Substitutions in a nanobody designed against ribosomal protein uL22

The target was large ribosomal subunit protein uL22: MTVVTRRRHLDQSKTAYAKAAALKTSPQKLGLVVDLIKGMDINQAFMQLQFSKKRIAREVSKVLNSAVSNAENNHNLDIDRLFVSEVLVGKAFTLKRFHARARGRAGKIFKPFSKMTIFVSERG

The starting nanobody, numbered sequentially rather than by an antibody scheme: EVQLVESGGGLVQPGGSLRLSCAASGFYFFPRIMSWVRQAPGKGLEWVATIDVFIDEIYYVDSVKGRFTISRDNAKKSLYLQMNSLRAEDTAVYYCARLRRVKNPEYFLEYIDHRGQGTLVTVSS

This is the structural model for those sequences.
Amino acid sequence: MTVVTRRRHLDQSKTAYAKAAALKTSPQKLGLVVDLIKGMDINQAFMQLQFSKKRIAREVSKVLNSAVSNAENNHNLDIDRLFVSEVLVGKAFTLKRFHARARGRAGKIFKPFSKMTIFVSERG
Amino acid sequence: EVQLVESGGGLVQPGGSLRLSCAASGFYFFPRIMSWVRQAPGKGLEWVATIDVFIDEIYYVDSVKGRFTISRDNAKKSLYLQMNSLRAEDTAVYYCARLRRVKNPEYFLEYIDHRGQGTLVTVSS
Repeated sequence: MTVVTRRRHLDQSKTAYAKAAALKTSPQKLGLVVDLIKGMDINQAFMQLQFSKKRIAREVSKVLNSAVSNAENNHNLDIDRLFVSEVLVGKAFTLKRFHARARGRAGKIFKPFSKMTIFVSERG
Repeated sequence: EVQLVESGGGLVQPGGSLRLSCAASGFYFFPRIMSWVRQAPGKGLEWVATIDVFIDEIYYVDSVKGRFTISRDNAKKSLYLQMNSLRAEDTAVYYCARLRRVKNPEYFLEYIDHRGQGTLVTVSS
């Protein structure tokens, strides 16, 4: 288990997380959605994701839901005090596909996949 | 303080309709899983319907599918149950319930953390 630290450690007894290993999107596109929710209380974060027109927002909502469920059920944290404390986004892998184009020329299609970890914490 | 107040119950003939309402207060309503559960006279608690706007999911017990519709209004912090084609076996006290986050319907009753006082629905001729 890789522990990601910043200049301060999150209080692990007040923090829960969930991971997605393979989201069908690029890290750059995923990062744009994630930036909308960092620092928000979970009520606002879910509202932002619910009304987002980005395809991947539904998958991000599922991961956030898992993190919140973990917080409530495994750490006994109060949903009304939870906020998105950190989100980690990275490259998982890229699938390569070949298909014929006009005039017999082959083209490559790249399908990037990302990984993500969402941390939720109780505010002090 | 968490409060759930049901209303809209009453006496109705078989085949009739009722709309139940639940006013919620004292907590952030939008992120919560909300359910309707019921208890017939002399029976245990039965789960009826659940709505989780968080993941855009709605669930019904098989006996009410196609007849009951759960909905909510987040601005009014209200939960609703539209009950159509009512039958005698629908007679029960109906409760609005808030759940801890859970995905498997088999555990919806176990995950109730608050419920209201209930509203009586009687279906009889």

All structures and binding effects described here were predicted by computation, and none was measured in an experiment.

The starting design served as the initial reference. The first variant had glutamate in place of Phe54, a binder residue in CDR2 that rested against the target's Phe46. The modelled interaction got weaker, and the variant could not be placed reliably on the target. A charged carboxylate was probably a poor partner for this aromatic surface.

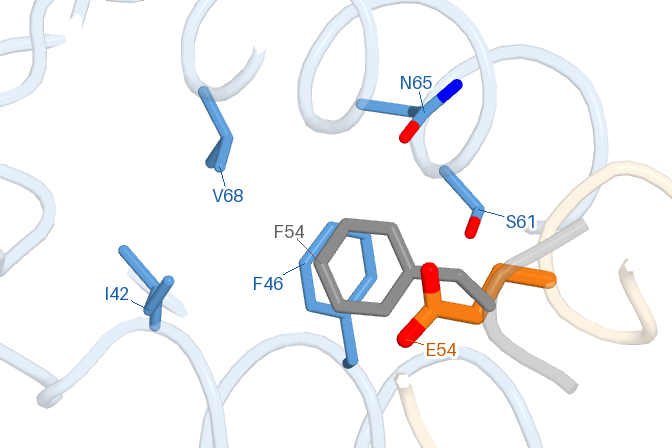
Glutamate (orange) in place of the binder's Phe54 (gray), with target residues including Phe46 and Asn65 in blue. Each close-up shows one of several predicted models, with close polar atoms joined by dashes; the text counts only contacts that most of the models share.

In CDR3, glutamine was tried in place of Arg100, which lay against the target's Glu72 and hydrogen-bonded to its Asn73. This was predicted to diminish binding and left the geometry of the complex uncertain. Glutamine can form hydrogen bonds, but it may have lacked the reach or the positive charge suited to a site beside a glutamate.

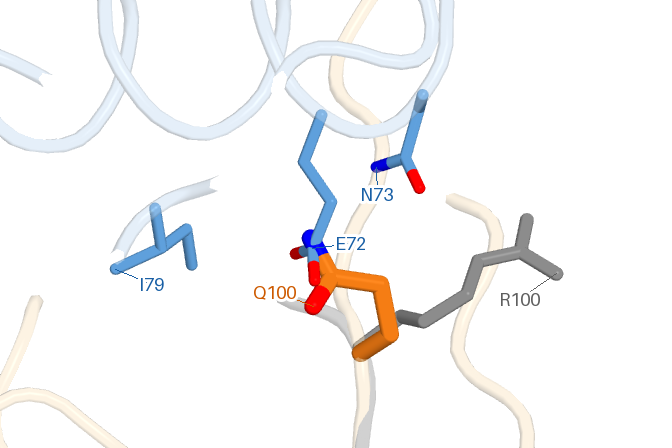
Glutamine in place of Arg100, overlaid on the reference complex near the target's Glu72, Asn73 and Ile79.

The next variant had threonine in place of Arg101. That arginine hydrogen-bonded to the target's Asn65 and lay across its Val68, Ser69 and Ile79, while bonding through its own backbone to the target's Glu72 and Asn73. Predicted binding fell, and no dependable arrangement emerged. A short, branched side chain probably could not span the same surface.

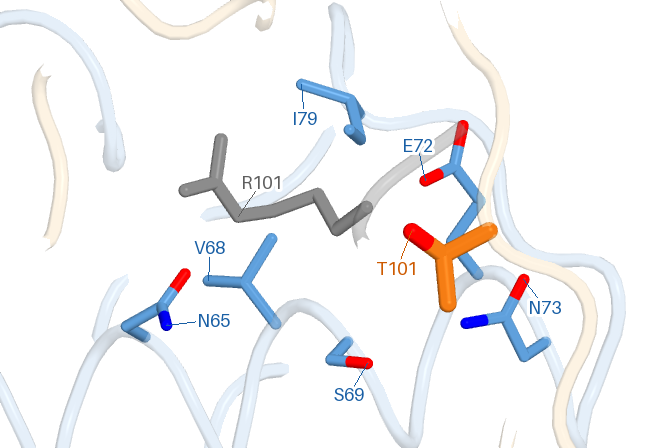
Threonine in place of Arg101, overlaid on the reference complex near the target's Asn65, Val68, Ser69 and Ile79.

Two substitutions were then made together: glutamate in place of Tyr28 in CDR1, and lysine in place of Arg101. Tyr28 touched the target's Asp80 and bonded to it through the binder's backbone, while Arg101 made the contacts just described. Predicted binding was about unchanged, and neither substitution was kept. Glu28 still touched Asp80 and hydrogen-bonded to the target's Asn43. Lys101 preserved the arginine's contacts except the one with Val68. Lysine thus seemed a reasonable mimic, although opposing effects of the two substitutions could have cancelled out.

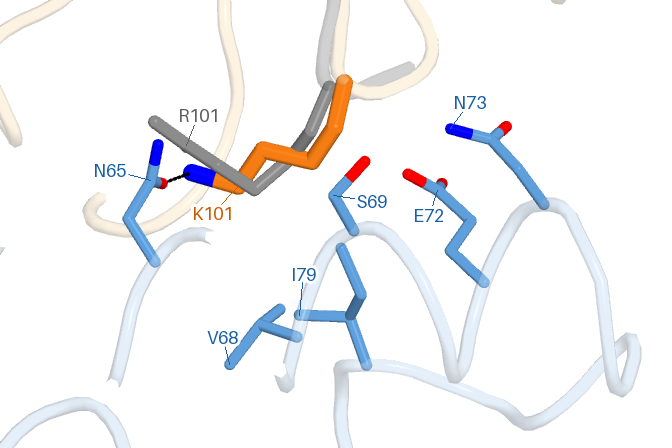
Lysine in place of Arg101, with target residues including Asn65, Ser69 and Ile79.

Another CDR1 variant carried histidine in place of Arg32, which formed salt bridges with the target's Glu72 and Asp80 and leaned on its Ile79. The modelled interaction weakened, with no trustworthy picture of the new contacts. Histidine is shorter and mostly uncharged at neutral pH, so it was unlikely to sustain those salt bridges.

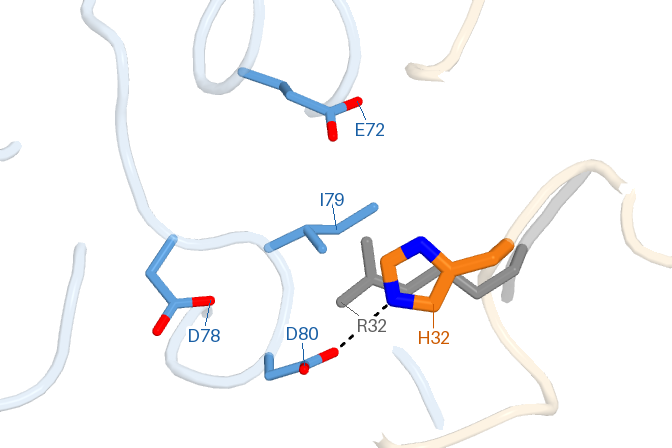
Histidine in place of Arg32, with the target's Glu72, Asp78, Ile79 and Asp80.

Threonine was put in place of Ile55, a CDR2 residue in contact with the target's Asn65. The substitution was predicted to diminish binding, and the nanobody's position became uncertain. The smaller side chain may have been too short to maintain the contact or to put its hydroxyl to use.

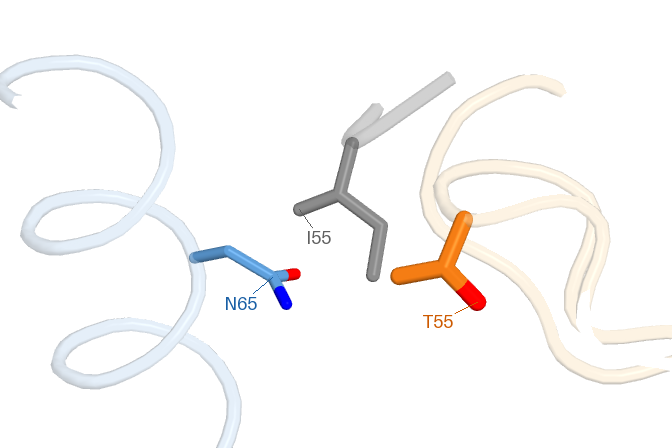
Threonine in place of Ile55, with the target's Asn65.

Arginine was tested in place of Phe27, a CDR1 residue that only grazed the target's Asp80. Modelled binding got weaker, and the complex was poorly defined. So marginal a contact did not explain the loss, though the phenylalanine may have helped to shape its loop.

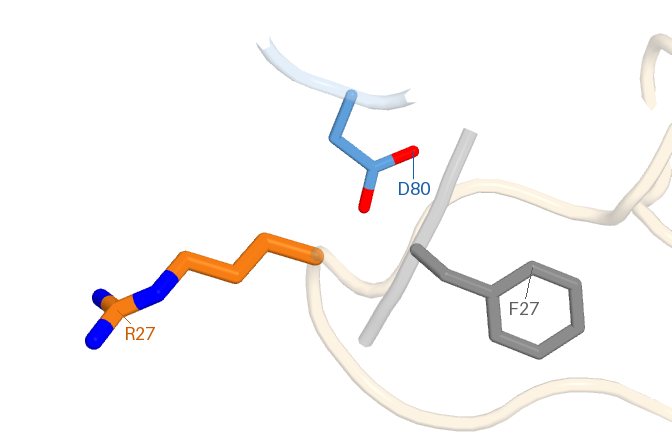
Arginine in place of Phe27, overlaid on the reference complex near the target's Asp80.

In the same loop, glutamine went in place of Pro31, which sat against the target's Ile42, Asn43 and Ile79. The computed interaction weakened, and the new contacts could not be assigned reliably. Proline offers a compact nonpolar ring and restrains the backbone, and a flexible polar residue may have given up both advantages.

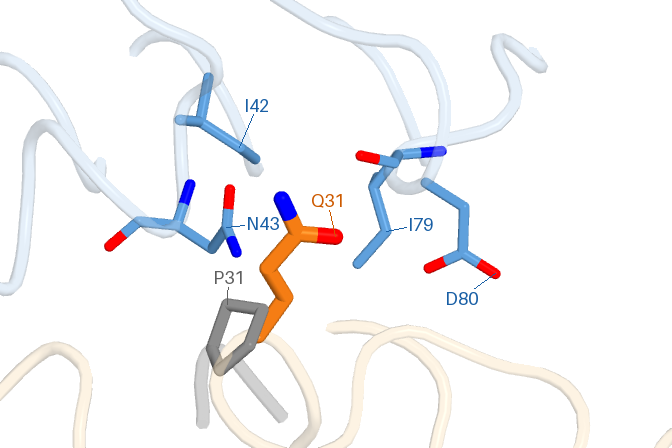
Glutamine in place of Pro31, with the target's Ile42, Asn43, Ile79 and Asp80.

Histidine was next tried in place of Arg100, the binder's contact with the target's Glu72 and Asn73. It was predicted to diminish binding and gave no well-defined complex. Like the glutamine result, this suggested that hydrogen-bonding ability alone could not replace arginine's length and charge.

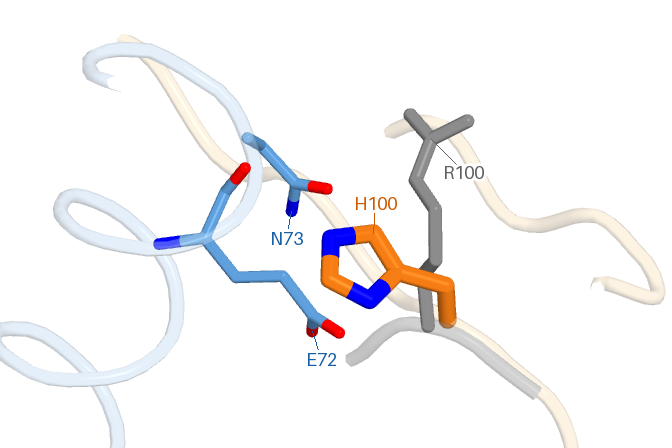
Histidine in place of Arg100, overlaid on the reference complex near the target's Glu72 and Asn73.

The following variant had tryptophan in place of Arg101, which stretched along the target's helix between Asn65 and Asn73. The modelled interaction got weaker, so the starting design remained the reference. No reliable placement was found. A broad, rigid ring probably fitted poorly where a slender, charged chain had lain.

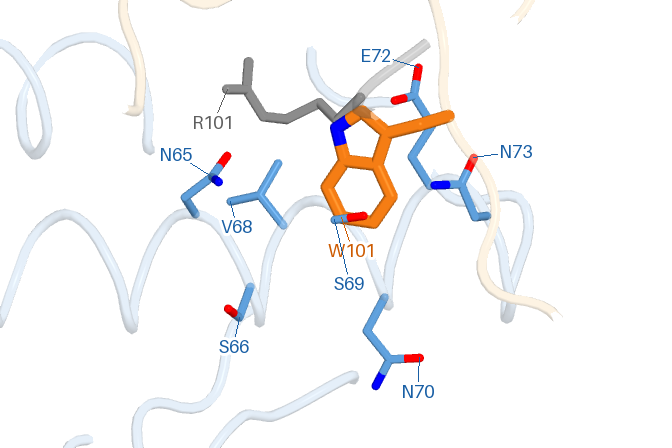
Tryptophan in place of Arg101, overlaid on the reference complex near target residues including Asn65, Ser69 and Asn73.

A CDR2 variant combined threonine in place of Val53 with valine in place of Phe54. Val53 only brushed the target's Gln50, and Phe54 rested on the target's Phe46. The pair was predicted to boost binding, and this variant became the reference. Thr53 still made little contact with Gln50, whereas Val54 touched both Phe46 and the target's Asn65. Elsewhere, the binder's Tyr28 gained hydrogen bonds to the target's Asp41 and Asp80 backbone, and Pro31 shifted from the target's Ile79 to Phe46. A smaller nonpolar residue at 54 may have let the loops settle better, but neither substitution was tested alone.

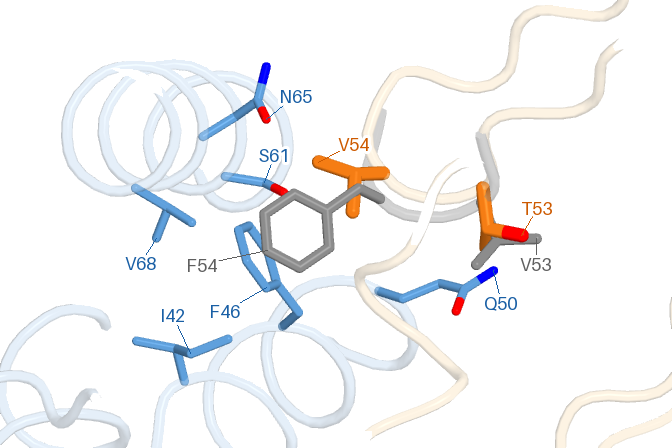
Threonine in place of Val53 and valine in place of Phe54, with target residues including Phe46, Gln50 and Asn65.

On this reference, glycine was put in place of Arg32, which here touched the target's Ile79 and formed a salt bridge with its Asp80. Predicted binding dropped sharply, and the nanobody had no dependable position. Removing the side chain presumably cost both the charge pairing and the nonpolar contact, and may also have loosened the loop.

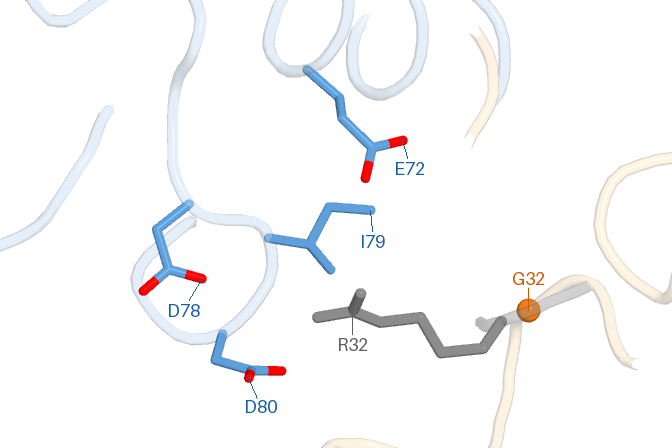
Glycine in place of Arg32, overlaid on the reference complex near the target's Glu72, Asp78, Ile79 and Asp80.

Asparagine was then tried in place of Arg101, which still bonded to the target's Asn65 and covered its Val68, Ser69 and Ile79. The modelled interaction became much weaker, and its geometry was unresolved. Like threonine, asparagine is short and neutral, and it probably could not reproduce arginine's extended contact.

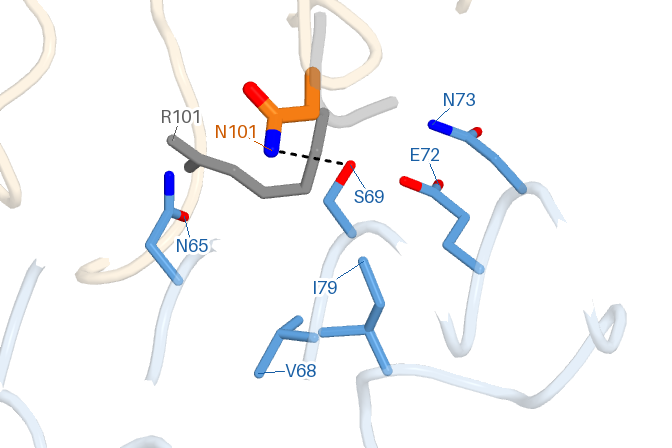
Asparagine in place of Arg101, with target residues including Asn65, Val68, Ser69 and Ile79.

The next variant carried tryptophan in place of Asp56, a CDR2 residue with no consistent contact with the target. The modelled interaction got stronger, and the substitution was carried forward. Trp56 hydrogen-bonded to the target's Gln50 and lay against that residue, Arg58 and Ser61. Nearby, the backbone of the binder's Val54 bonded to Ser61 and Ile55 regained contact with the target's Asn65, although Tyr28 lost its recently acquired hydrogen bonds. The large indole probably helped by covering surface that aspartate had left unused.

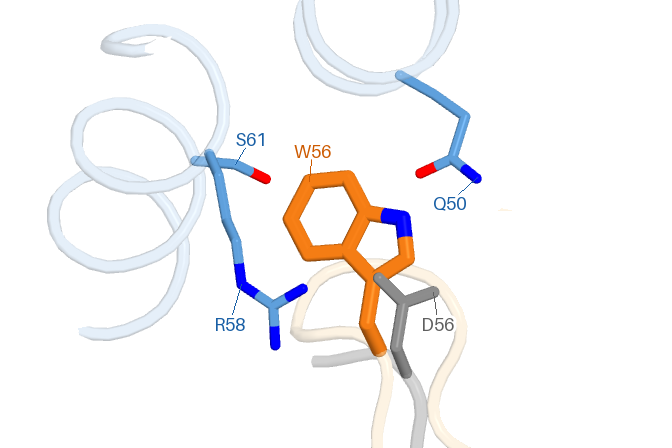
Tryptophan in place of Asp56, with the target's Gln50, Arg58 and Ser61.

With Trp56 present, glutamine went in place of Ile55, which touched the target's Asn65. This was predicted to boost binding and joined the reference. Gln55 kept that contact, reached the target's Lys62 and hydrogen-bonded to the backbone of its Ser61. The contrast with threonine suggested that a polar group helped here when carried on a long enough side chain, though the two were tested in different CDR2 backgrounds.

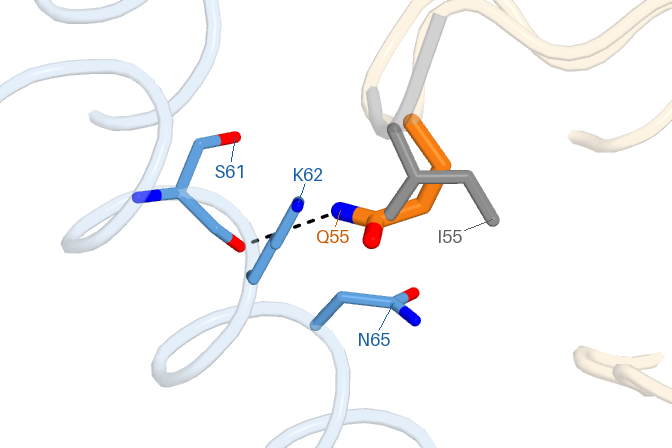
Glutamine in place of Ile55, with the target's Ser61, Lys62 and Asn65.

In CDR3, lysine was put in place of Tyr111, which made only glancing contact with the target's Asn73. Computed binding strengthened, and this variant became the reference. Lys111 hydrogen-bonded to Asn73, and the binder's Arg100 gained a hydrogen bond to the backbone of the target's Glu72. The flexible lysine probably brought a donor to Asn73 more easily than the rigid tyrosine could, and its charge may have suited the vicinity of Glu72.

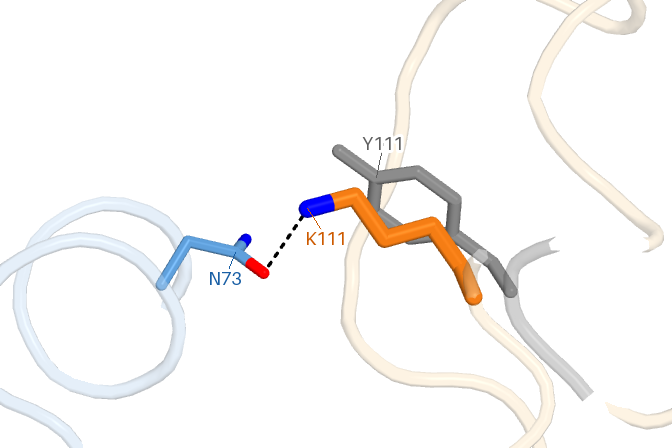
Lysine in place of Tyr111, with the target's Asn73.

Leucine was tested in place of Arg101, which hydrogen-bonded to the target's Asn65 and lay against that residue, Val68, Ser69 and Ile79. The substitution was predicted to diminish binding greatly and was not kept. Leu101 retained the backbone hydrogen bonds and the contacts with Val68, Ser69 and Ile79, but no longer engaged Asn65. The binder's Arg32 also lost its salt bridge to the target's Asp80, and Gln55 lost its hold on the target's Ser61 and Asn65. Nonpolar contact alone therefore seemed insufficient, and arginine's charged tip may have steadied neighbouring interactions as well as its own.

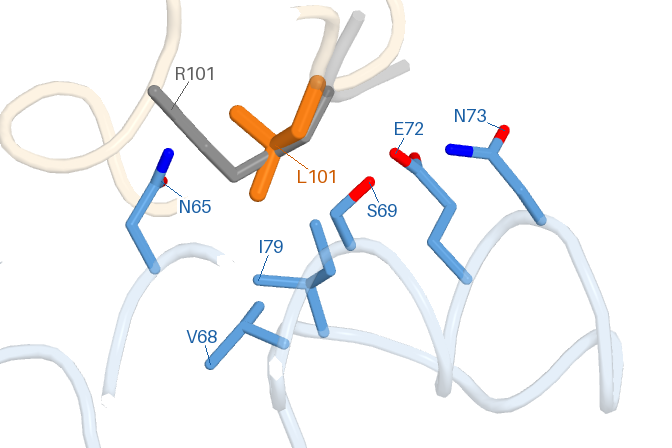
Leucine in place of Arg101, with target residues including Asn65, Val68, Ser69 and Ile79.

Phenylalanine was put in place of Arg100, which in this reference lay against the target's Glu72 and hydrogen-bonded to that residue's backbone and to the target's Asn76. The modelled interaction got far weaker, and the reference stood. Phe100 still touched Glu72 but made neither hydrogen bond. The binder also lost the bonds from Gln55 to the target's Ser61 and from Lys111 to its Asn73, along with Arg101's contact with Val68, while Tyr28 regained a bond to the target's Asp41. An uncharged ring without donors was probably ill suited to this polar patch.

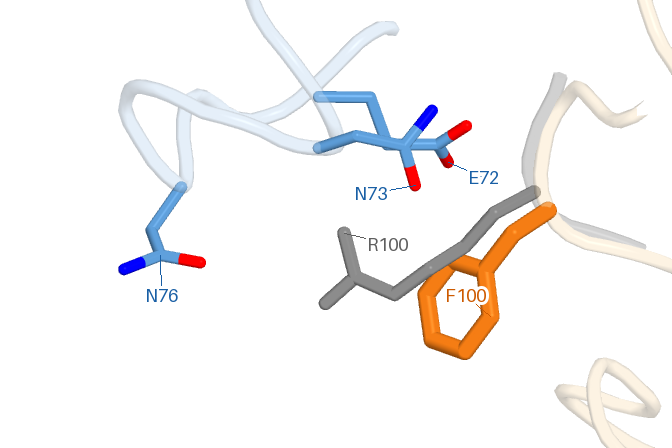
Phenylalanine in place of Arg100, with the target's Glu72, Asn73 and Asn76.

The best design overall carried Thr53, Val54, Gln55, Trp56 and Lys111, and was predicted to bind far more strongly than the starting nanobody, with a confidently modelled interface.

Its sequence was: EVQLVESGGGLVQPGGSLRLSCAASGFYFFPRIMSWVRQAPGKGLEWVATIDTVQWEIYYVDSVKGRFTISRDNAKKSLYLQMNSLRAEDTAVYYCARLRRVKNPEYFLEKIDHRGQGTLVTVSS

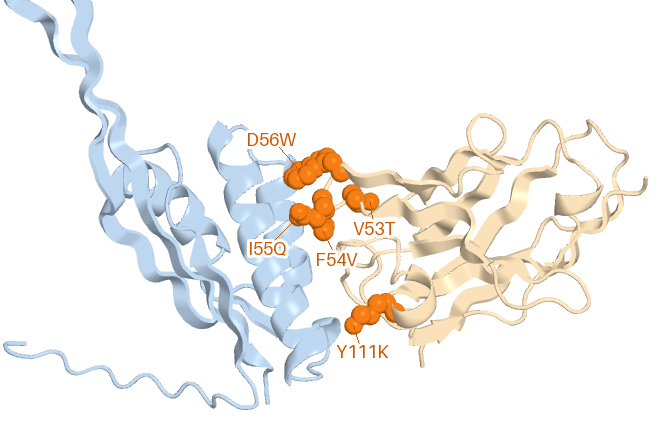
The whole final complex, with the target in pale blue, the binder in pale orange and the side chains that differ from the start as orange spheres.

Taken together, the predictions favored long, positively charged side chains facing the target's acidic and polar surface between Asn65 and Asp80. In the best design, the binder's Arg32 formed salt bridges with the target's Glu72, Asp78 and Asp80. Arg100 bonded to the target's Glu72 backbone and Asn76, Arg101 ran along the target's helix to Asn65, and Lys111 reached its Asn73. The only replacement of an arginine that appeared tolerated was lysine at 101, tested alongside a second substitution.

Around the target's Phe46, the predictions favored nonpolar contact, supplied by the binder's Pro31, Val54 and Phe30, the last of which was never varied. Beside this patch, they favored a long polar residue at binder position 55 to reach the target's Ser61 backbone, and a large aromatic at 56 to cover its Gln50, Arg58 and Ser61. They argued against trading the arginines at 32, 100 or 101 for uncharged residues, and against glutamate at 54, threonine at 55, glutamine at 31 and arginine at 27.